The binder covered a largely hydrophobic surface on a PqqD family protein from Alicyclobacillus ferrooxydans, made up of strands, their connecting loops and the edge of a helix.

Target sequence: MSCVYRWGAQVESVSVDEEWLVMDPENMSMTKLEDVAAFIWSRLQMPCTIDALVSRVVVEFDVSRAQAESDVVQFLNELQVMGLVERND

Starting antibody Fv: VH: QVQLVQSGGEVKKPGASVKVSCKASGYDSDYGFISWVRQAPGQGLEWMGWITIFFGKTKYAQKVQGRVSMTIDTHTSTANMELRSLRSDDTAVYYCAKQSSELPLAGPEAGKIVWGQGTTVTVSS VL: DVVMTQSPLSLPVTLGQPASISCRSSQSLLDNNGNNSLSWFQQRPGQSPRRLIYKVSNRDSGVPDRFSGSGSGTDFTLKISRVEAEDVGVYYCMQLFKGQWTFGGGTKVEIK

Folding the sequences together gives this model.
Amino acid sequence: MSCVYRWGAQVESVSVDEEWLVMDPENMSMTKLEDVAAFIWSRLQMPCTIDALVSRVVVEFDVSRAQAESDVVQFLNELQVMGLVERND
Amino acid sequence: QVQLVQSGGEVKKPGASVKVSCKASGYDSDYGFISWVRQAPGQGLEWMGWITIFFGKTKYAQKVQGRVSMTIDTHTSTANMELRSLRSDDTAVYYCAKQSSELPLAGPEAGKIVWGQGTTVTVSS
Amino acid sequence: DVVMTQSPLSLPVTLGQPASISCRSSQSLLDNNGNNSLSWFQQRPGQSPRRLIYKVSNRDSGVPDRFSGSGSGTDFTLKISRVEAEDVGVYYCMQLFKGQWTFGGGTKVEIK
């Protein structure tokens, strides 16, 4: 059974020149995401599994699947700790 | 490094309005929250509200709701707080503060709060 | 409405000795992740406020490790393990909840 991730319900986010601005007015956080982080974040507008994200990162950035999986898992964990994403089992 | 420089002190009569400005200089991001906090003489800190730099979203403390307006001029990197219908209990030092990203992927200054020097507003008859 | 109550109001301390400041919220306030966004601020005489601690126990960059925060639920504590002369000032707790800030009344730390 695969967990899905998506933007938190309170999050407001916009894209500017392939970068993403992420704002959480409840926690008063605002972050700019670039490169791989921006790419992963953009995919999370819709519910997405780790495997789907990893597959997209491998293709887009020409990196090994093992490296992509490590980076995606770490980044999703950081987003979840900050409350920027929702995880559903 | 970001520095916040506030406008000079003001003396106002009850019923008037005051606008306090807060200008960012030095290295600065175009994103974050500008918060406003005041401190009456001999009293503690009181939150007034905040505004987001890029998004322009505001949130005001209930005590000043309806009398306060916060704006940002991104071209000049200047935040403004206007307080209307002044009363003697609005006498205080008004501070602005800027905070930015807290994600670990951001640079070493992520989540840092920088404060202005304060602006004294005196409301007297 | 959230009320933040600090004690003591005034805290005279001897240099090199520990100090402890208490903050209590009128209700337990957690974000969607079950975290409390309780911060501690320091205001030295004649200066602007400075954040020391965020999310209960995390020190801001450049804050000495003699400052530590702890607590849960409605009860929170700021500790200074060995007070230095530069620690004189007023300390405020502050609760962030759903974008709103609520300050405690402050605790004045002085050297006796």
């Amino acid at each position: 059974m695969s967990c899905v991730y998506r933007w938190g319900a309170q999050v407001e986010s916009v894209s500017v020149d392939e970068e993403w601005l992420v704002m959480d007015p409840e926690n008063m956080s605002m972050t700019k995401l670039e490169d791989v982080a921006a790419f992963i974040w953009s995919r999370l507008q819709m519910p997405c599994t780790i495997d789907a994200l990893v597959s997209r990162v491998v293709v887009e950035f020409d990196v090994s699947r093992a490296q992509a999986e490590s980076d995606v898992v770490q980044f999703l964990n950081e987003l979840q700790v900050m409350g920027l994403v929702e995880r559903n089992d | 490094q970001v520095q916040l420089v506030q406008s000079g002190g003001e003396v106002k009569k009850p019923g008037a309005s005051v606008k306090v400005s807060c200008k960012a200089s030095g290295y600065d991001s175009d994103y974050g929250f500008i918060s406003w906090v005041r401190q009456a003489p001999g009293q503690g800190l009181e939150w007034m509200g905040w505004i987001t730099i890029f998004f322009g979203k505001t949130k005001y403390a209930q005590k000043v709701q309806g009398r306060v307006s916060m704006t940002i001029d991104t071209h000049t990197s200047t935040a403004n707080m206007e307080l209307r219908s002044l009363r003697s209990d609005d006498t205080a030092v008004y501070y602005c503060a800027k905070q930015s990203s807290e994600l670990p992927l951001a640079g070493p200054e992520a989540g840092k709060i920088v404060w202005g020097q304060g602006t004294t507003v005196t409301v007297s008859s | 409405d959230v009320v933040m109550t600090q004690s003591p109001l005034s805290l005279p301390v001897t240099l090199g000795q520990p100090a402890s400041i208490s903050c209590r919220s009128s209700q337990s306030l957690l974000d969607n992740n079950g975290n409390n966004s309780l911060s501690w601020f320091q205001q030295r005489p004649g200066q602007s406020p400075r954040r020391l601690i965020y999310k209960v126990s995390n020190r801001d960059s450049g804050v000495p490790d003699r400052f530590s925060g702890s607590g849960s639920g409605t009860d929170f504590t700021l500790k200074i393990s060995r007070v230095e002369a530069e620690d004189v000032g007023v300390y405020y707790c502050m609760q962030l909840f759903k974008g709103q800030w609520t300050f405690g009344g402050g605790t004045k730390v002085e050297i006796k």

Numbering runs sequentially along each chain. Binder residues are marked heavy or light, and unmarked residues belong to the target. Every structure and outcome here was computed, and no affinity was measured. Each step mutated the parent, the best design up to that point.

## Step 1: Four mutations in the third loops

Heavy S101D, heavy L103M, heavy L105M and light L96I came together. In the parent, heavy S101 and heavy L103 grazed M30 and T31 respectively, heavy L105 rested on F75, and light L96 lay against N27 and M28. With these mutations, the predicted complex was weaker.

Heavy M103 reached T31, L33, F75 and M82, but heavy M105 left F75 and light I96 lost N27. These losses may have outweighed the new packing.

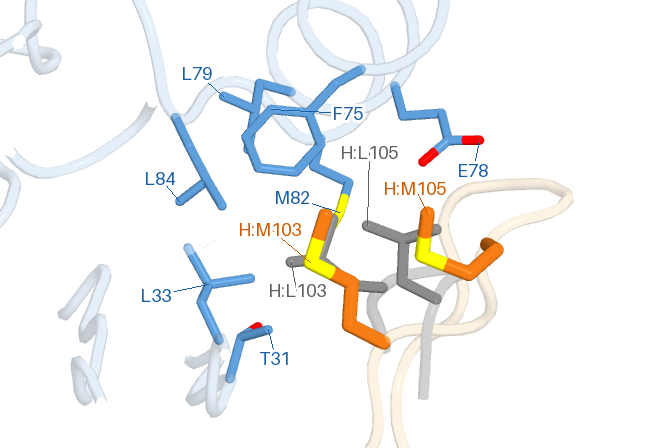
Heavy L103M and L105M near target T31, L33, F75 and M82, with old side chains gray, new ones orange and target residues blue. Each close-up shows one of several predicted models, with close polar atoms joined by dashes; only those that persist from model to model count as bonds in the text.

## Step 2: Heavy L103S

Heavy L103, in CDR-H3, only brushed T31. In the model, serine here appeared to leave the binder worse at binding.

The serine made no steady contact, and the pose shifted. Heavy T52 gained a hydrogen bond to E12, while packing on M23 and M28 was reduced. The leucine may have mattered indirectly, by shaping its loop.

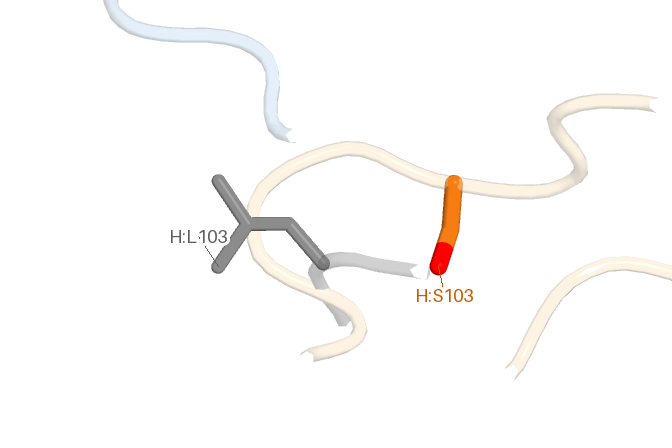
Heavy L103S, with the old binder overlaid on the new pose and no target residue close enough to draw.

## Step 3: Heavy 33, 35 and 103 with light 33

This step combined heavy F33W, heavy S35G, heavy L103F and light N33L. Heavy F33 had covered M23, M28, S29 and M30, and light N33 had hydrogen-bonded to the backbone of Q80 and V81. Heavy S35 and heavy L103 had skimmed M28 and T31. The computed verdict was a loss.

Heavy W33 kept only M28. Light L33 lay against V81 and M82, but a leucine side chain cannot hydrogen-bond. Either change could have contributed.

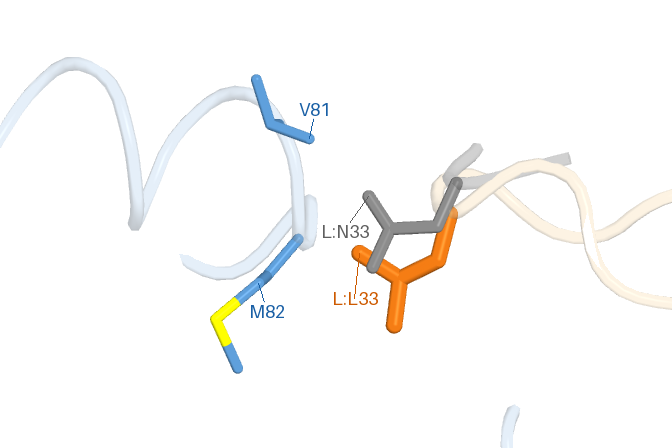
Light N33L beside target V81 and M82, with the old binder overlaid on the new pose.

## Step 4: Heavy 57 and CDR-H3

The mutations were heavy K57T, Q99L, S100T and L103R. Heavy K57 had formed a salt bridge with E12 and lain across M23 and P25, while the other three had little or no contact. Once they were introduced, the modelled complex was weaker.

Heavy L99 gained M28 and S29, but the pose shifted and heavy F55 left V14 and M23. Heavy T57 offered E12 only a hydrogen bond, plausibly a poor substitute for lysine's charge and long hydrocarbon stem.

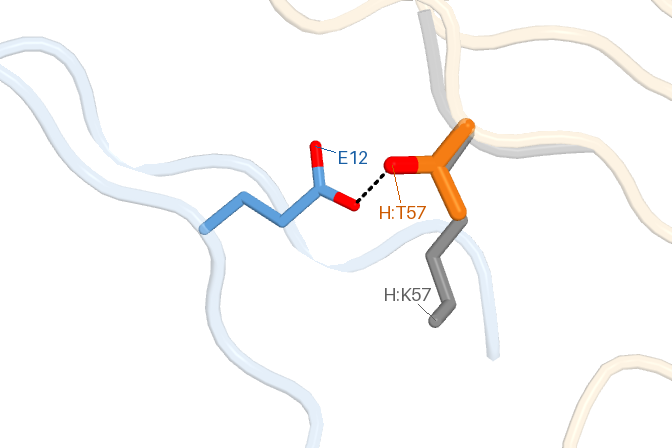
Heavy K57T beside target E12, with the old binder overlaid on the new pose.

## Step 5: Light N32K

Light N32, in CDR-L1, barely reached E26. Lysine appeared to improve predicted binding, and this design became the parent.

Light K32 settled against G83, while heavy F55 added S13 and heavy K57 added packing on E12. The longer side chain probably helped seat the binder. Its charge might also suit this acidic neighbourhood, although no new salt bridge appeared.

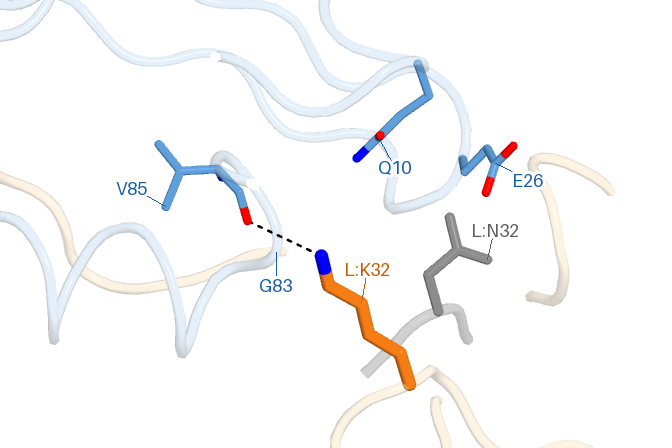
Light N32K near target Q10, E26, G83 and V85.

## Step 6: Heavy T52M

Heavy T52, in CDR-H2, sat against M23 and M30. Methionine was judged a loss in the model.

It touched M23 and P25 instead. Heavy F33 lost M30, and heavy K57 lost packing on E12 and M23, suggesting that the longer side chain crowded its neighbours.

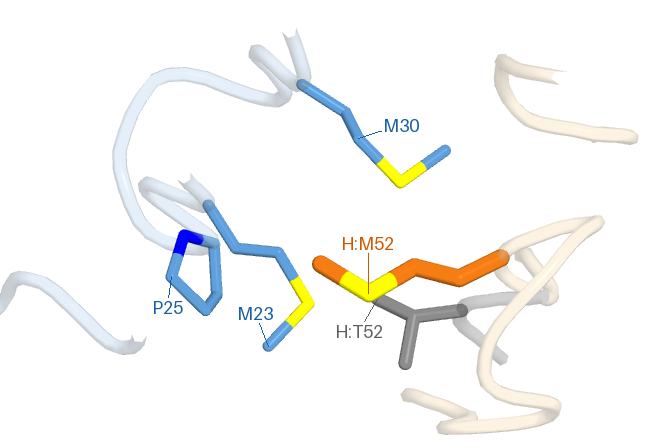
Heavy T52M among target M23, P25 and M30.

## Step 7: Heavy F55N

Heavy F55 spread across E12, S13, V14, L21, M23 and M30. When asparagine replaced it, the predicted complex was far weaker.

No reliable binding arrangement emerged. A small polar amide presumably could not replace a broad ring on this mostly nonpolar strand surface.

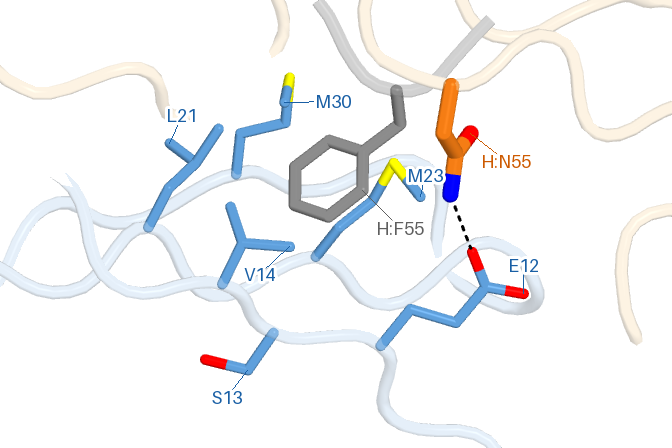
Heavy F55N with target E12, S13, V14, L21, M23 and M30.

## Step 8: Heavy F54L

Heavy F54 bridged V14 and L21. In the model, leucine left the binder worse at binding.

It held L21 but lost V14. Hydrophobicity alone seemed insufficient, and the ring's reach probably mattered.

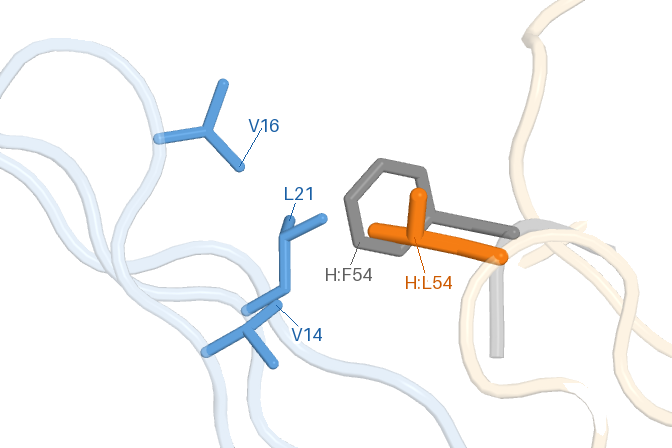
Heavy F54L near target V14, V16 and L21.

## Step 9: Light L96R

Light L96, in CDR-L3, nestled against N27 and M28. The computed verdict on arginine was a large loss.

Light R96 kept M28 and hydrogen-bonded to the N27 backbone, but light N33 lost its bond to V81 and heavy K57 its packing on E12. A long, charged side chain probably fitted poorly here and disturbed other contacts.

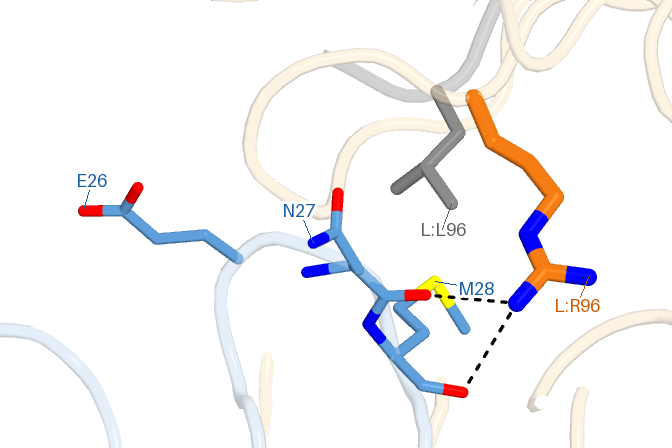
Light L96R beside target E26, N27 and M28.

## Step 10: Heavy L105S

In the current parent, heavy L105 only grazed L33. With serine there, the predicted complex was tighter, and the mutation was carried forward.

The serine had no steady contact. Heavy F33 gained P25, while heavy T52 lost M23 and heavy F55 lost S13. These contacts did not explain the gain.

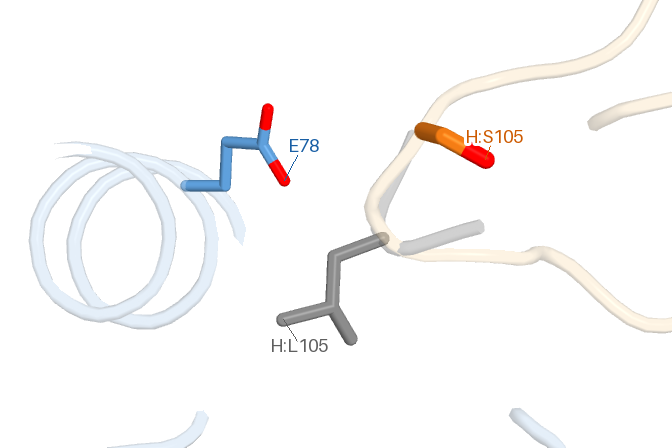
Heavy L105S near target E78, with the old binder overlaid on the new pose.

## Step 11: Heavy P104D

Heavy P104 made a glancing contact with E78. In the model, aspartate left binding about the same, so the parent was retained.

Heavy D104 merely brushed M82. The position apparently contributed little in this parent.

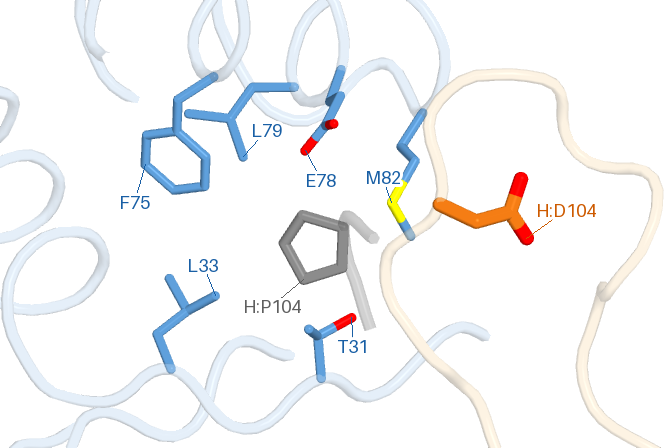
Heavy P104D near target T31, L33, E78 and M82.

## Step 12: Heavy 54, 102 and 104 with light 96

Heavy F54W, heavy E102M, heavy P104V and light L96F were combined. Heavy F54 had covered V14 and L21, and light L96 had covered N27 and M28. Heavy E102 had skimmed M30, T31 and M82, and heavy P104 had skimmed E78. The predicted verdict was a large loss.

The model could not place the binder with confidence. Enlarging two well-seated side chains may have spoiled the fit, but no mutation could be singled out.

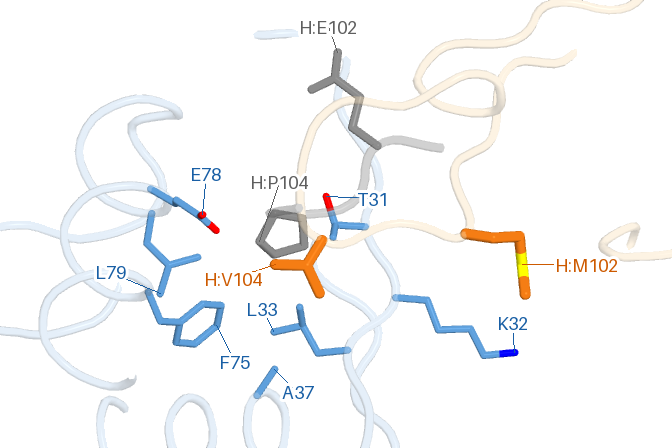
Heavy P104V and E102M near target T31, K32, L33 and E78.

## Step 13: Light G99A

Light G99 shared a backbone-to-backbone hydrogen bond with E26. When alanine was introduced, the modelled complex was far weaker.

The bond disappeared, light A99 pressed on P25, and heavy K57 lost P25. Glycine probably allowed a close approach or a backbone shape that even one methyl group prevented.

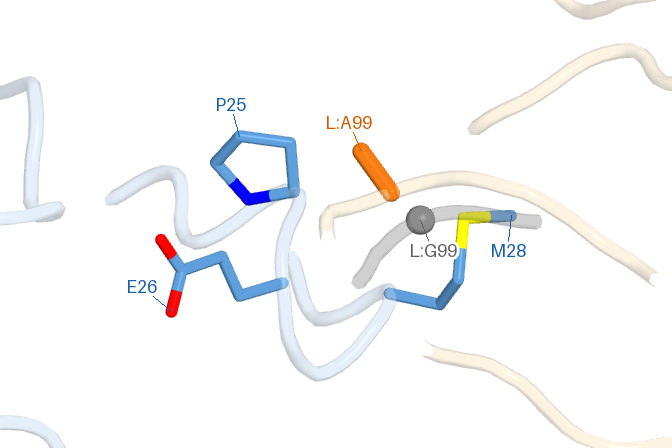
Light G99A beside target P25, E26 and M28.

## Step 14: Heavy 52 and CDR-H3

The mutations were heavy T52N, S101V, E102F and L103I. Heavy T52 had rested on M30, and the three CDR-H3 residues had made only faint contacts among M30, T31 and M82. Together they appeared to improve predicted binding, giving a new parent.

Heavy V101 lay on M30 and T31, and heavy F102 formed backbone hydrogen bonds with M30 and K32. Heavy N52 and heavy I103 touched the target only lightly. Heavy F54 gained M30, which heavy F33 lost. Pairing CDR-H3 with the target strand plausibly helped, though no single mutation could take the credit.

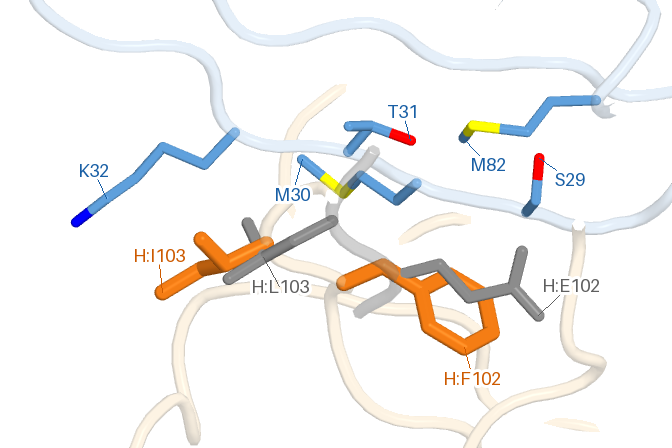
Heavy E102F and L103I near target M30, T31, K32 and M82.

## Step 15: Heavy 33, 54 and 100 with light 99

This step combined heavy F33M, heavy F54L, heavy S100Y and light G99L. Heavy F33 had covered M23, M28 and S29, and heavy F54 had covered V14, L21 and M30. Heavy S100 had grazed M30, and light G99 had bonded to E26. The computed verdict was a large loss.

No dependable pose was found. Removing two rings and the glycine echoed steps 8 and 13, although the individual effects could not be separated.

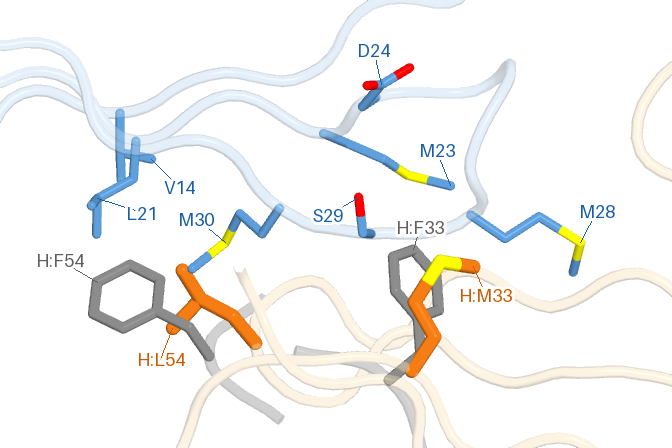
Heavy F33M and F54L near target V14, L21, M23, M28 and M30.

## What the target asked of a binder

The best design came from step 14 and carried light N32K with heavy T52N, S101V, E102F, L103I and L105S. Its interface was confidently modelled, and its predicted binding was far better than at the start.

Final sequence: VH: QVQLVQSGGEVKKPGASVKVSCKASGYDSDYGFISWVRQAPGQGLEWMGWINIFFGKTKYAQKVQGRVSMTIDTHTSTANMELRSLRSDDTAVYYCAKQSVFIPSAGPEAGKIVWGQGTTVTVSS VL: DVVMTQSPLSLPVTLGQPASISCRSSQSLLDKNGNNSLSWFQQRPGQSPRRLIYKVSNRDSGVPDRFSGSGSGTDFTLKISRVEAEDVGVYYCMQLFKGQWTFGGGTKVEIK

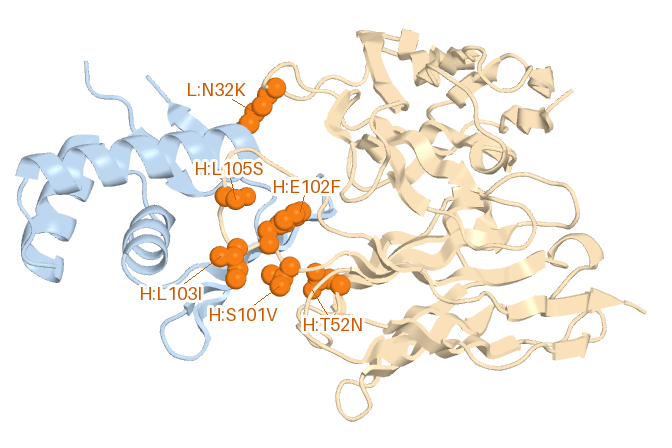
The final complex, with the target pale blue, the binder pale orange and side chains that differ from the start as orange spheres.

The predictions favored aromatic cover for V14, L21, M23, M28 and M30, above all phenylalanine at heavy 54 and 55. Heavy Y31, F33 and W50 and light W101 completed that cover, though none was tested alone. Around the P25 to M28 loop, they favored leucine at light 96 and glycine at light 99.

At the edges, the best model used lysine at light 32 against G83, kept the heavy K57 salt bridge to E12, and kept light N33 bonded to the Q80 and V81 backbone. It also laid heavy V101 and F102 along M30 to K32, with a small serine preferred at heavy 105.

The predictions argued against shrinking the CDR-H2 rings, crowding heavy 52, placing arginine at light 96 or adding a side chain at light 99. New contacts were no guarantee of a better prediction when established ones were lost.